# A nanobody against a bacterial rhodanese domain-containing protein

Target, a bacterial rhodanese domain-containing protein: MKNIAISKDILKEYCIIDVRTPSEWRSGVIEEAELIALCDDNGFMNENFIQEFQSRIDYQNKNIAFVCATGSRSRHTAIMIEDALGIECVNLDGGMVSLLAQGYEAVKKDI

Starting nanobody: QVQLVESGGGLVQPGGSLRLSCAASGFTISDYIMTWVRQAPGKGPEWIATIEKDGSTYYADSTKGRFTISRDNAKNTLYLQMTSLKPEDTALYYCARSIRLRDDSRIYLYRGPGTQVTVSS

Folding the sequences together gives this model.
């Protein structure tokens, strides 16, 4: 797992997975991001996370980065995916909080 | 690989008793904080009981005195003994392993699929 400070300049280098909750997504996401929740709004871990990731993400051909609000959930996710699938993943440290503070204009997605 | 499987639910009359079991695999339950949570139809989840690593127990006010959390470390199994059941105890009951993420004050729960308890005359 590689921990990289989030910035607007690096977003296009990665297939970005936003692992925040659905309620957090409603306030705005990275335009290109895939949305797969690590846990629900009640704090229950998504037991299907790895299966959803494998079915939706072309992880063998793309550079994988995870993002959450500040970096804690996405760090956990990167370790979990590396342990399960044997691929190297990136954690975008500082998360959406840092990215928005840098002036990124989050988009609303239909979810 | 981590699994929690609840059992022992069913239909019971008010004032009755049930014992729920939660078989754990892929981890040792005494190494974690374990909890029971329930969810009634149309409501959010409600914490009901916790057993700490050292065996200390804590209960929500709604179930205190009626429910008892325990574990059998040799069987890797968590229990919830329920007595004096009321219609408002009707819910899907989950056992869960509590997890705390680094630099995050929130508590997250790995839960099983749950077992239904229905208290009805």
């Amino acid at each position: 797992m590689k921990n990289i400070a989030i910035s607007k300049d690096i977003l296009k280098e990665y297939c970005i997975i936003d692992v925040r909750t659905p309620s957090e997504w409603r306030s705005g996401v990275i335009e290109e991001a895939e949305l797969i929740a690590l846990c629900d709004d009640n704090g229950f871990m998504n037991e299907n996370f790895i299966q959803e990731f494998q079915s939706r993400i072309d992880y063998q051909n793309k550079n994988i980065a995870f993002v959450c609000a500040t970096g804690s959930r996405s760090r956990h996710t990167a370790i979990m995916i590396e342990d399960a699938l044997g691929i190297e993943c990136v954690n975008l440290d500082g998360g959406m909080v840092s990215l928005l503070a840098q002036g990124y204009e989050a988009v609303k997605k239909d979810i | 690989q981590v699994q929690l499987v609840e059992s022992g639910g069913g239909l019971v009359q008010p004032g009755g008793s049930l014992r729920l079991s939660c078989a754990a695999s892929g981890f040792t339950i005494s190494d974690y904080i374990m909890t029971w949570v329930r969810q009634a139809p149309g409501k959010g989840p409600e914490w009901i009981a916790t057993i700490e690593k050292d065996g200390s127990t804590y209960y929500a006010d709604s179930t205190k005195g009626r429910f008892t959390i325990s574990r059998d470390n040799a069987k890797n199994t968590l229990y919830l003994q329920m007595t004096s059941l009321k219609p408002e105890d009707t819910a899907l009951y989950y056992c869960a392993r509590s997890i705390r993420l680094r630099d995050d004050s929130r508590i997250y729960l790995y839960r099983g699929p749950g077992t239904q308890v229905t208290v009805s005359s």

All structures and binding outcomes here were predicted by computation, and none was measured.

## CDR3 and the target's Gly43–Met45 loop

Step 1 made the replacements I107D and Y110N in the binder's CDR3 (numbered sequentially along the chain). Ile107 had no stable partner, while Tyr110 lay against target Met45. The variant scored far below the starting design, which remained the baseline. No reliable binding pose emerged, perhaps because small polar side chains suited the nonpolar surface around Met45 poorly.

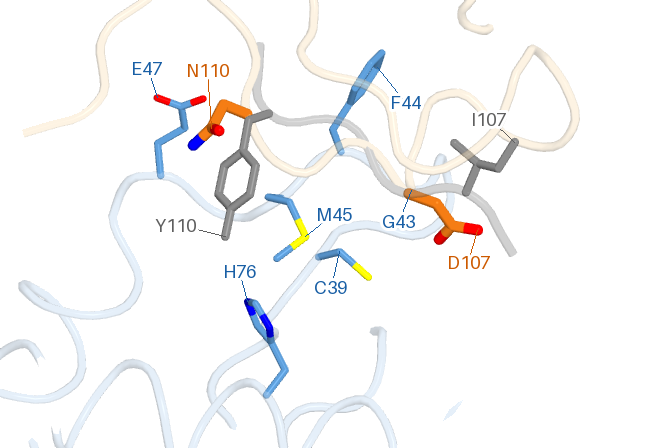
I107D and Y110N laid onto the earlier pose, with old side chains gray, new ones orange and target residues, including Phe44 and Met45, blue. Throughout, dashed lines are the polar contacts of just the one model drawn; a bond that most other predictions lack is treated as absent in the text.

Step 2 introduced S105T and L109M. Ser105 had no lasting contact; Leu109 rested on target Phe44 and formed backbone hydrogen bonds with target Gly43 and Met45. The pair was superior by the score and became the baseline. In a shifted pose, Met109 lay against Met45 without those bonds, and Thr105 grazed target Arg73. Binder Ile99 and Leu101 gained packing on target His76 and Ser72, respectively, and binder Asp103 hydrogen-bonded to target Thr70, although backbone bonds to Ser72 were lost. The benefit may have come from reseating the whole loop.

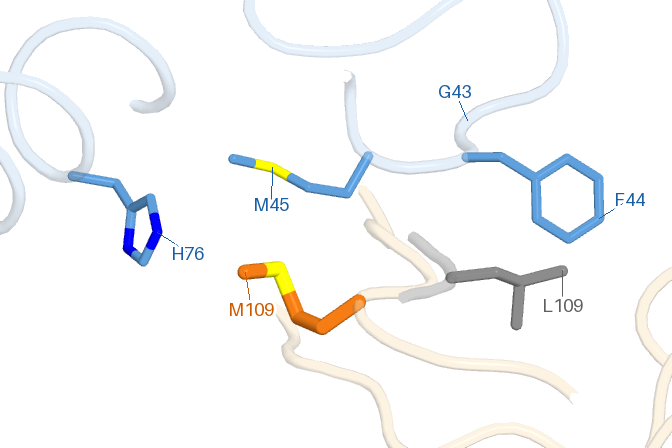
L109M with target Gly43, Phe44, Met45 and His76.

## CDR3 along the target's helix

Step 3 combined I33L, L101F and R106V. Ile33, in CDR1, had no regular contact, Leu101 sat against target Ser72, Arg73 and His76, and Arg106 brushed target Gly43. This design scored above the baseline, and all three replacements were carried forward. Each position kept its earlier contact pattern, but binder Asp103 traded its Thr70 bond for a salt bridge with target Arg73, and binder Ile107 settled against target Cys39 and Arg73. Binder Ile99 loosened from His76. The broad phenyl ring may have fitted the helix better, though its contribution was not isolated.

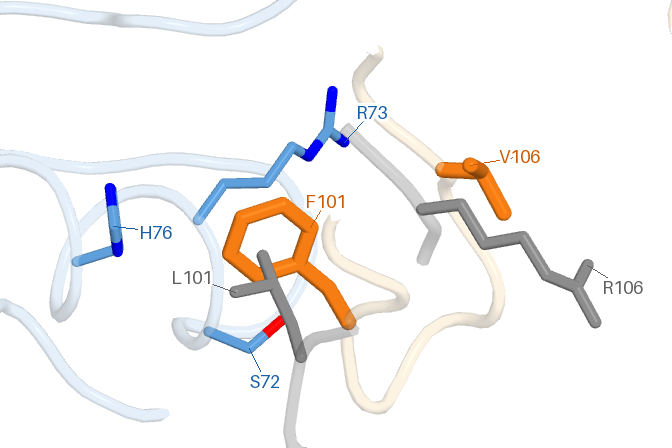
L101F and R106V with target Ser72, Arg73 and His76.

Step 4 tried F101E and M109Y. Phe101 covered target Ser72, Arg73 and His76, and Met109 spanned target Met45 and His76. The result was far inferior by the score and lacked a dependable pose. Glutamate could in principle pair with Arg73, but losing the ring's packing, or crowding position 109, probably mattered more.

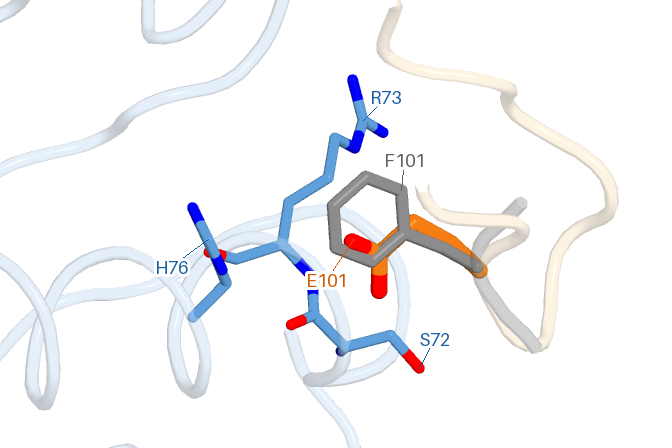
F101E beside target Ser72, Arg73 and His76.

In step 5 the replacements were I99N, D103E and M109L. Ile99 skimmed target His76, Asp103 paired with target Arg73, and Met109 contacted target Met45 and His76. The variant scored far below the baseline and could not be placed with confidence. A longer acid may have misaligned the salt bridge, and branched leucine may have lacked methionine's reach.

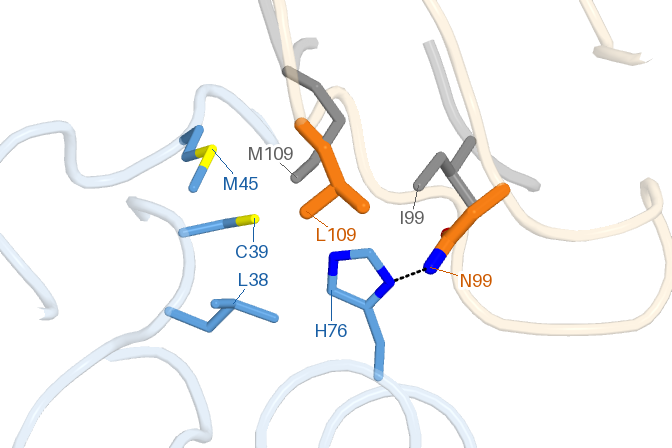
M109L and I99N with target Leu38, Cys39, Met45 and His76.

Step 6 brought together R102G, V106P and M109L. Arg102 and Val106 made glancing contact with target Ser72 and Gly43, respectively, while Met109 bridged target Met45 and His76. By the score, this was far inferior. The pose was uncertain; leucine was again a suspect, as was proline's restriction of the backbone.

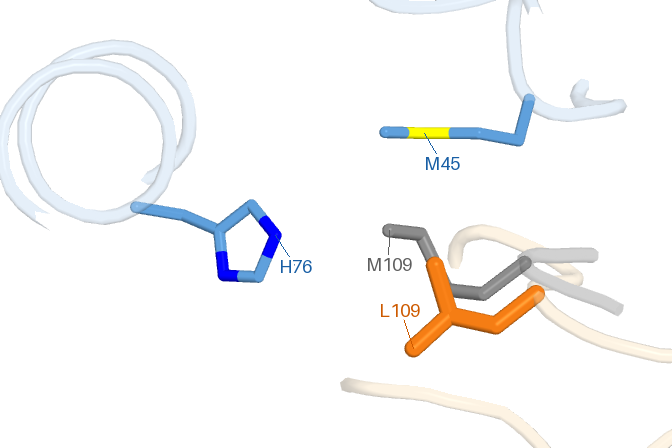
M109L beside target Met45 and His76.

## Binder position 108 and its neighbours

Step 7 made T105A, V106P and Y108N. Thr105 leaned on target Arg73, and Val106 grazed target Gly43. Tyr108 lay against target Gly43 and Phe44 and held the backbone bonds to target Gly43 and Met45 that had originally belonged to binder Leu109. The design scored far below the baseline, with no convincing pose. Smaller side chains and a stiffer backbone could each have unsettled this stretch.

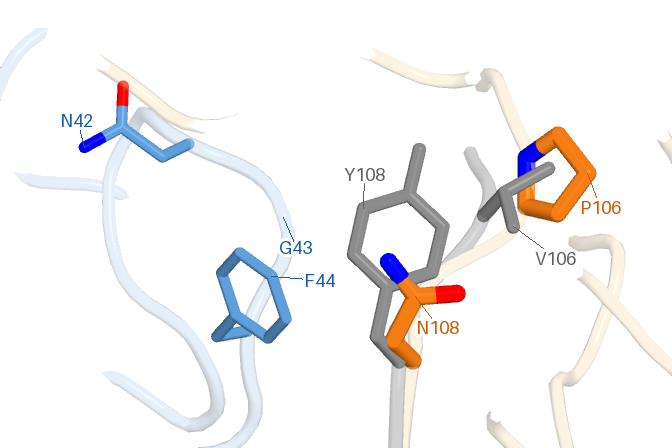
Y108N and V106P with target Asn42, Gly43 and Phe44.

Step 8 paired I99R with Y108H. Ile99 only just reached target His76, whereas Tyr108 ran along the target's Gly43–Met45 loop. The pair was inferior by the score. Arg99 gained a hydrogen bond to His76, and His108 retained the packing and the Gly43 bond but lost the bond to Met45. The new side-chain bond apparently did not compensate for reduced backbone pairing.

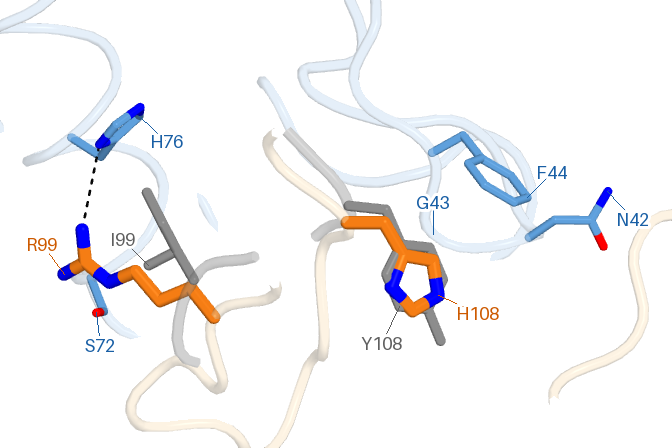
Y108H and I99R with target Gly43, Phe44, Ser72 and His76.

Step 9 tested R102Y and Y108I. Arg102 lightly touched target Ser72, and Tyr108 rested on target Gly43 and Phe44. Scoring far below the baseline, the variant yielded no trustworthy pose. Isoleucine, branched close to the backbone, may have been a poor substitute for a flat ring, though the tyrosine at 102 could also have interfered.

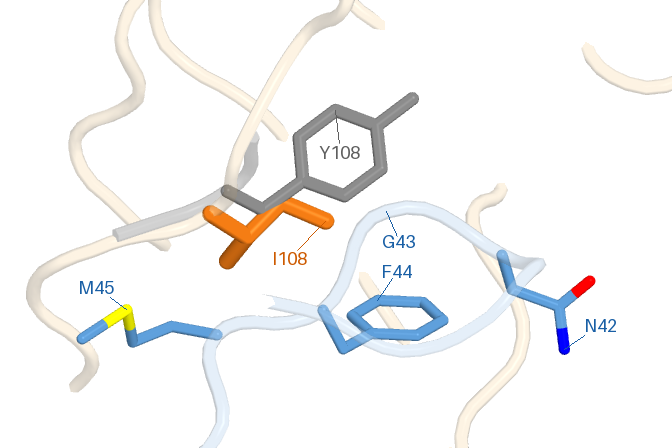
Y108I with target Asn42, Gly43, Phe44 and Met45.

Step 10 applied R102G, V106A and Y108L. Arg102 and Val106 skimmed target Ser72 and Gly43, and Tyr108 paired with the target loop's backbone. The outcome was far inferior by the score. The pose moved: Leu108 lay among target Leu38, Cys39, Met45 and His76, and binder Met109 took over the Gly43 bond. Gly102 had no stable contact, and Ala106 met target Arg73. Binder Asp104 replaced Asp103 in the salt bridge and bonded to target Thr70, while binder Thr105 and Ile107 lost packing. Leucine's preference for the nonpolar patch may have pulled CDR3 out of register.

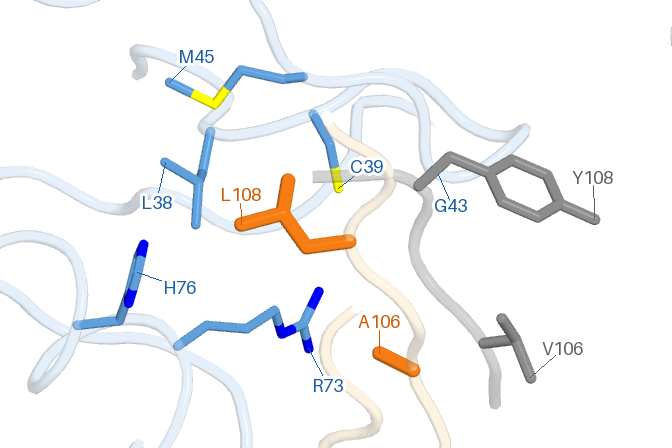
Y108L and V106A, with the old binder laid onto the new pose, near target Leu38, Cys39, Met45, Arg73 and His76.

Step 11 used R102L and Y108T, changing the residue that brushed target Ser72 and the one lying on target Gly43 and Phe44. It scored far below the baseline, and its placement was unresolved. Threonine probably offered too little surface to stand in for tyrosine, although the leucine's effect could not be separated.

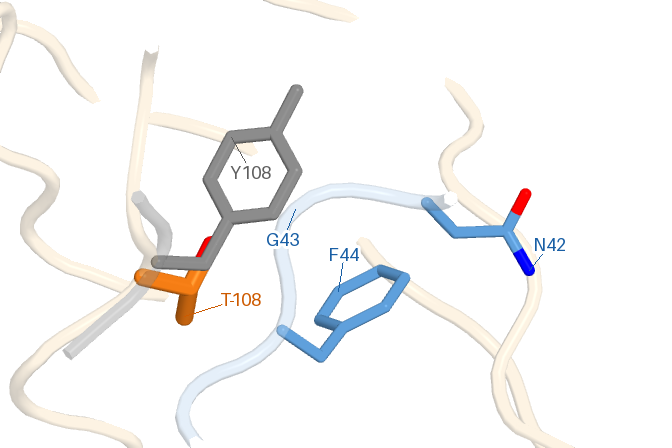
Y108T beside target Asn42, Gly43 and Phe44.

Step 12 introduced R102H and Y108F. Arg102 had marginal contact with target Ser72, and Tyr108 both packed and hydrogen-bonded along the target loop. This pair proved far inferior by the score. Yet Phe108 preserved the tyrosine's contacts, and His102 added packing and a backbone bond to Ser72. The contacts did not explain the result.

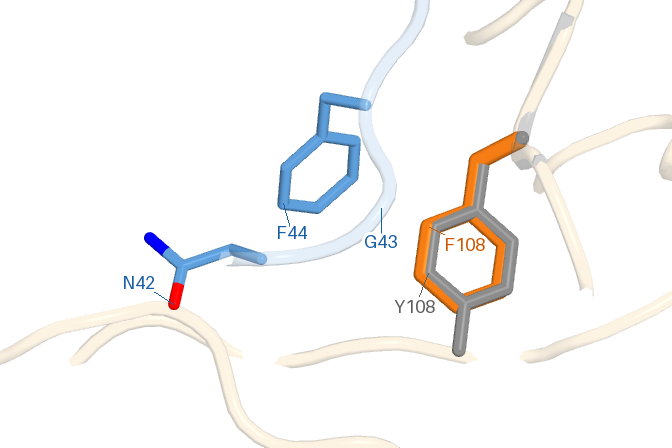
Y108F beside target Asn42, Gly43 and Phe44.

## Around target Ser72 and Arg73

Step 13 combined F101H, R102H and T105W. Phe101 lay across the target helix, Arg102 grazed its Ser72, and Thr105 rested on its Arg73. The design scored far below the baseline and gave no reliable pose. A more polar ring at 101 or a bulky indole at 105 may have disrupted the fit around Arg73.

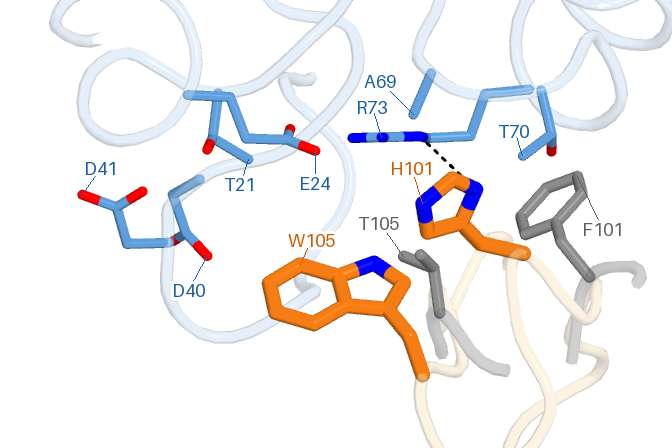
F101H and T105W with target residues including Ala69, Thr70 and Arg73.

Step 14 made D103Y and Y108D. Asp103 supplied the salt bridge to target Arg73, and Tyr108 covered target Gly43 and Phe44. By the score the exchange was far inferior, and the binder's position was uncertain. Removing Arg73's charge partner and putting a carboxylate beside Phe44 were both plausible costs.

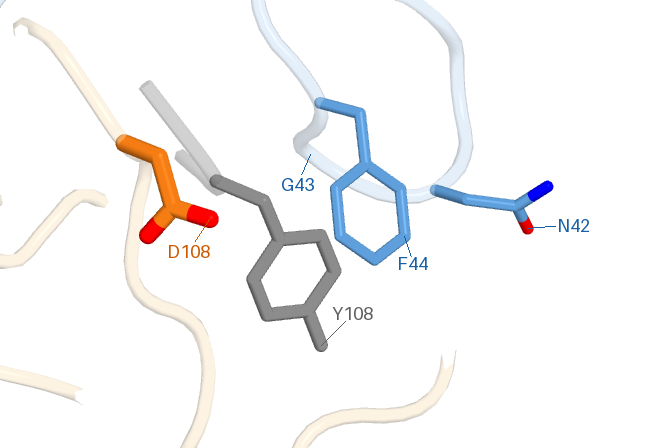
Y108D with target Asn42, Gly43 and Phe44.

Step 15 tried I99M and R102G. Ile99 and Arg102 had only faint contact with target His76 and Ser72, respectively. The variant scored above the baseline and replaced it. Met99 packed against His76, and the Gly102 backbone hydrogen-bonded to Ser72. Methionine's reach and glycine's flexibility probably let CDR3 sit closer to the helix. Neither could be credited alone, and R102G had accompanied large losses in steps 6 and 10, so any benefit seemed to depend on the other replacements.

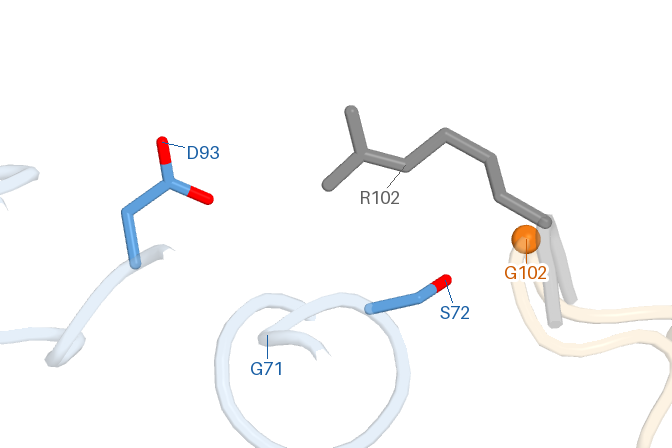
R102G with target Gly71, Ser72 and Asp93.

## The surface around target Met45

Step 16 introduced I107L, Y108L and M109Y. Ile107 nestled among target Leu38, Cys39, Met45 and Arg73, Tyr108 paired with the target loop, and Met109 touched target Met45 and His76. The combination was far inferior by the score. Tyr109 took over the backbone pairing, Leu108 moved onto Cys39 and Met45, and Leu107 merely brushed target Gly43. The roles had slipped by one residue toward the starting arrangement, which apparently fitted less well.

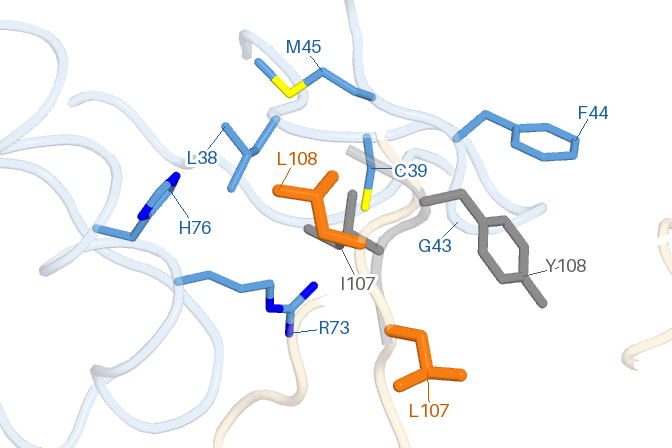
Y108L and I107L with target Leu38, Cys39, Gly43, Met45 and Arg73.

Step 17 tested K53E, T105S and M109L. Lys53, in CDR2, had no persistent contact, Thr105 met target Arg73, and Met109 lay on target Met45 and His76. This variant scored far below the baseline, without a credible pose. Every return to Leu109 had now fared poorly, suggesting that methionine suited the shifted pose, although the reversal was never tested alone.

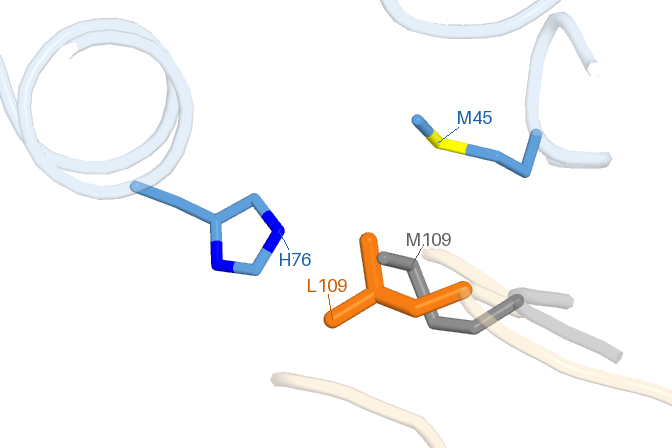
M109L with target Met45 and His76.

Step 18 made G102S, V106I and Y108M. Gly102 bonded through its backbone to target Ser72, Val106 skimmed target Gly43, and Tyr108 paired with the target loop. The design was inferior by the score. Ser102 added a further hydrogen bond to Ser72, while Ile106 and Met108 kept their predecessors' contacts. No lost contact accounted for the decline, though glycine's flexibility or tyrosine's shape may have mattered.

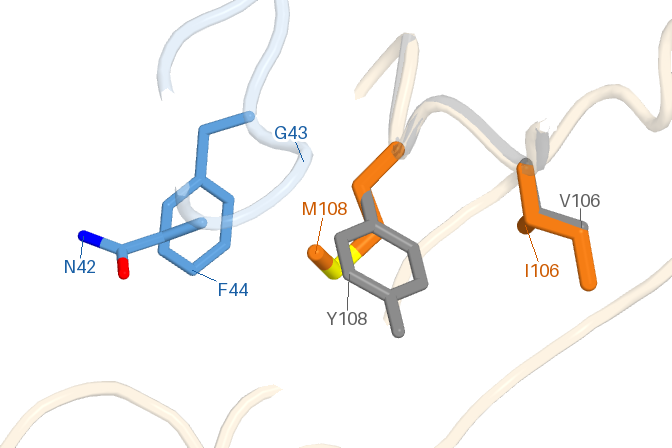
Y108M and V106I with target Asn42, Gly43 and Phe44.

## The whole interface

The best design came from step 15 and carried I33L, I99M, L101F, R102G, S105T, R106V and L109M. It scored far above the start, and its interface was predicted with confidence.

Final nanobody: QVQLVESGGGLVQPGGSLRLSCAASGFTISDYLMTWVRQAPGKGPEWIATIEKDGSTYYADSTKGRFTISRDNAKNTLYLQMTSLKPEDTALYYCARSMRFGDDTVIYMYRGPGTQVTVSS

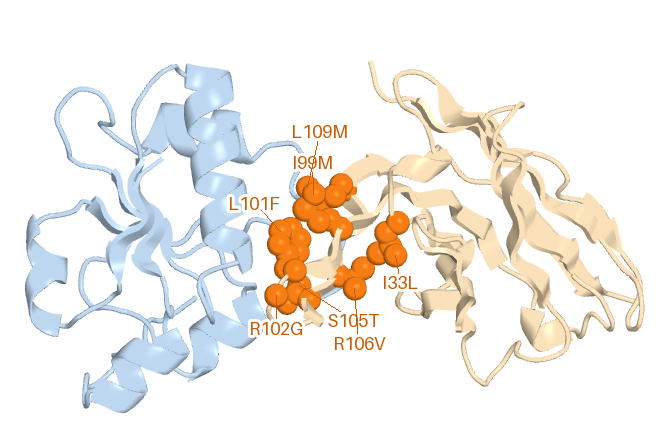
The final complex, with the target pale blue, the binder pale orange and side chains that differ from the start as orange spheres.

The predictions favored a CDR3 that joined the target's loop to its helix. On the loop side, binder Tyr108 paired with the backbone of target Gly43 and Met45, while framework Pro45 and Arg111 helped it cover target Phe44. Nonpolar side chains flanked it: Ile107 against target Leu38, Cys39 and Met45, and flexible Met109 against target Met45 and His76. Along the helix, the favored binder had methionine at 99, a nonpolar aromatic ring at 101, glycine at 102 for a backbone bond to target Ser72, and aspartate at 103 and threonine at 105 to engage target Arg73.

The predictions disfavored designs that replaced Tyr108, put polar residues at 101 or proline at 106, changed Asp103 or Met109, or slid the backbone pairing back to position 109. Because replacements always came in groups, these preferences were patterns across variants, without proof for any single residue. Preserving the loop's register and packing appeared to matter more than adding a hydrogen bond.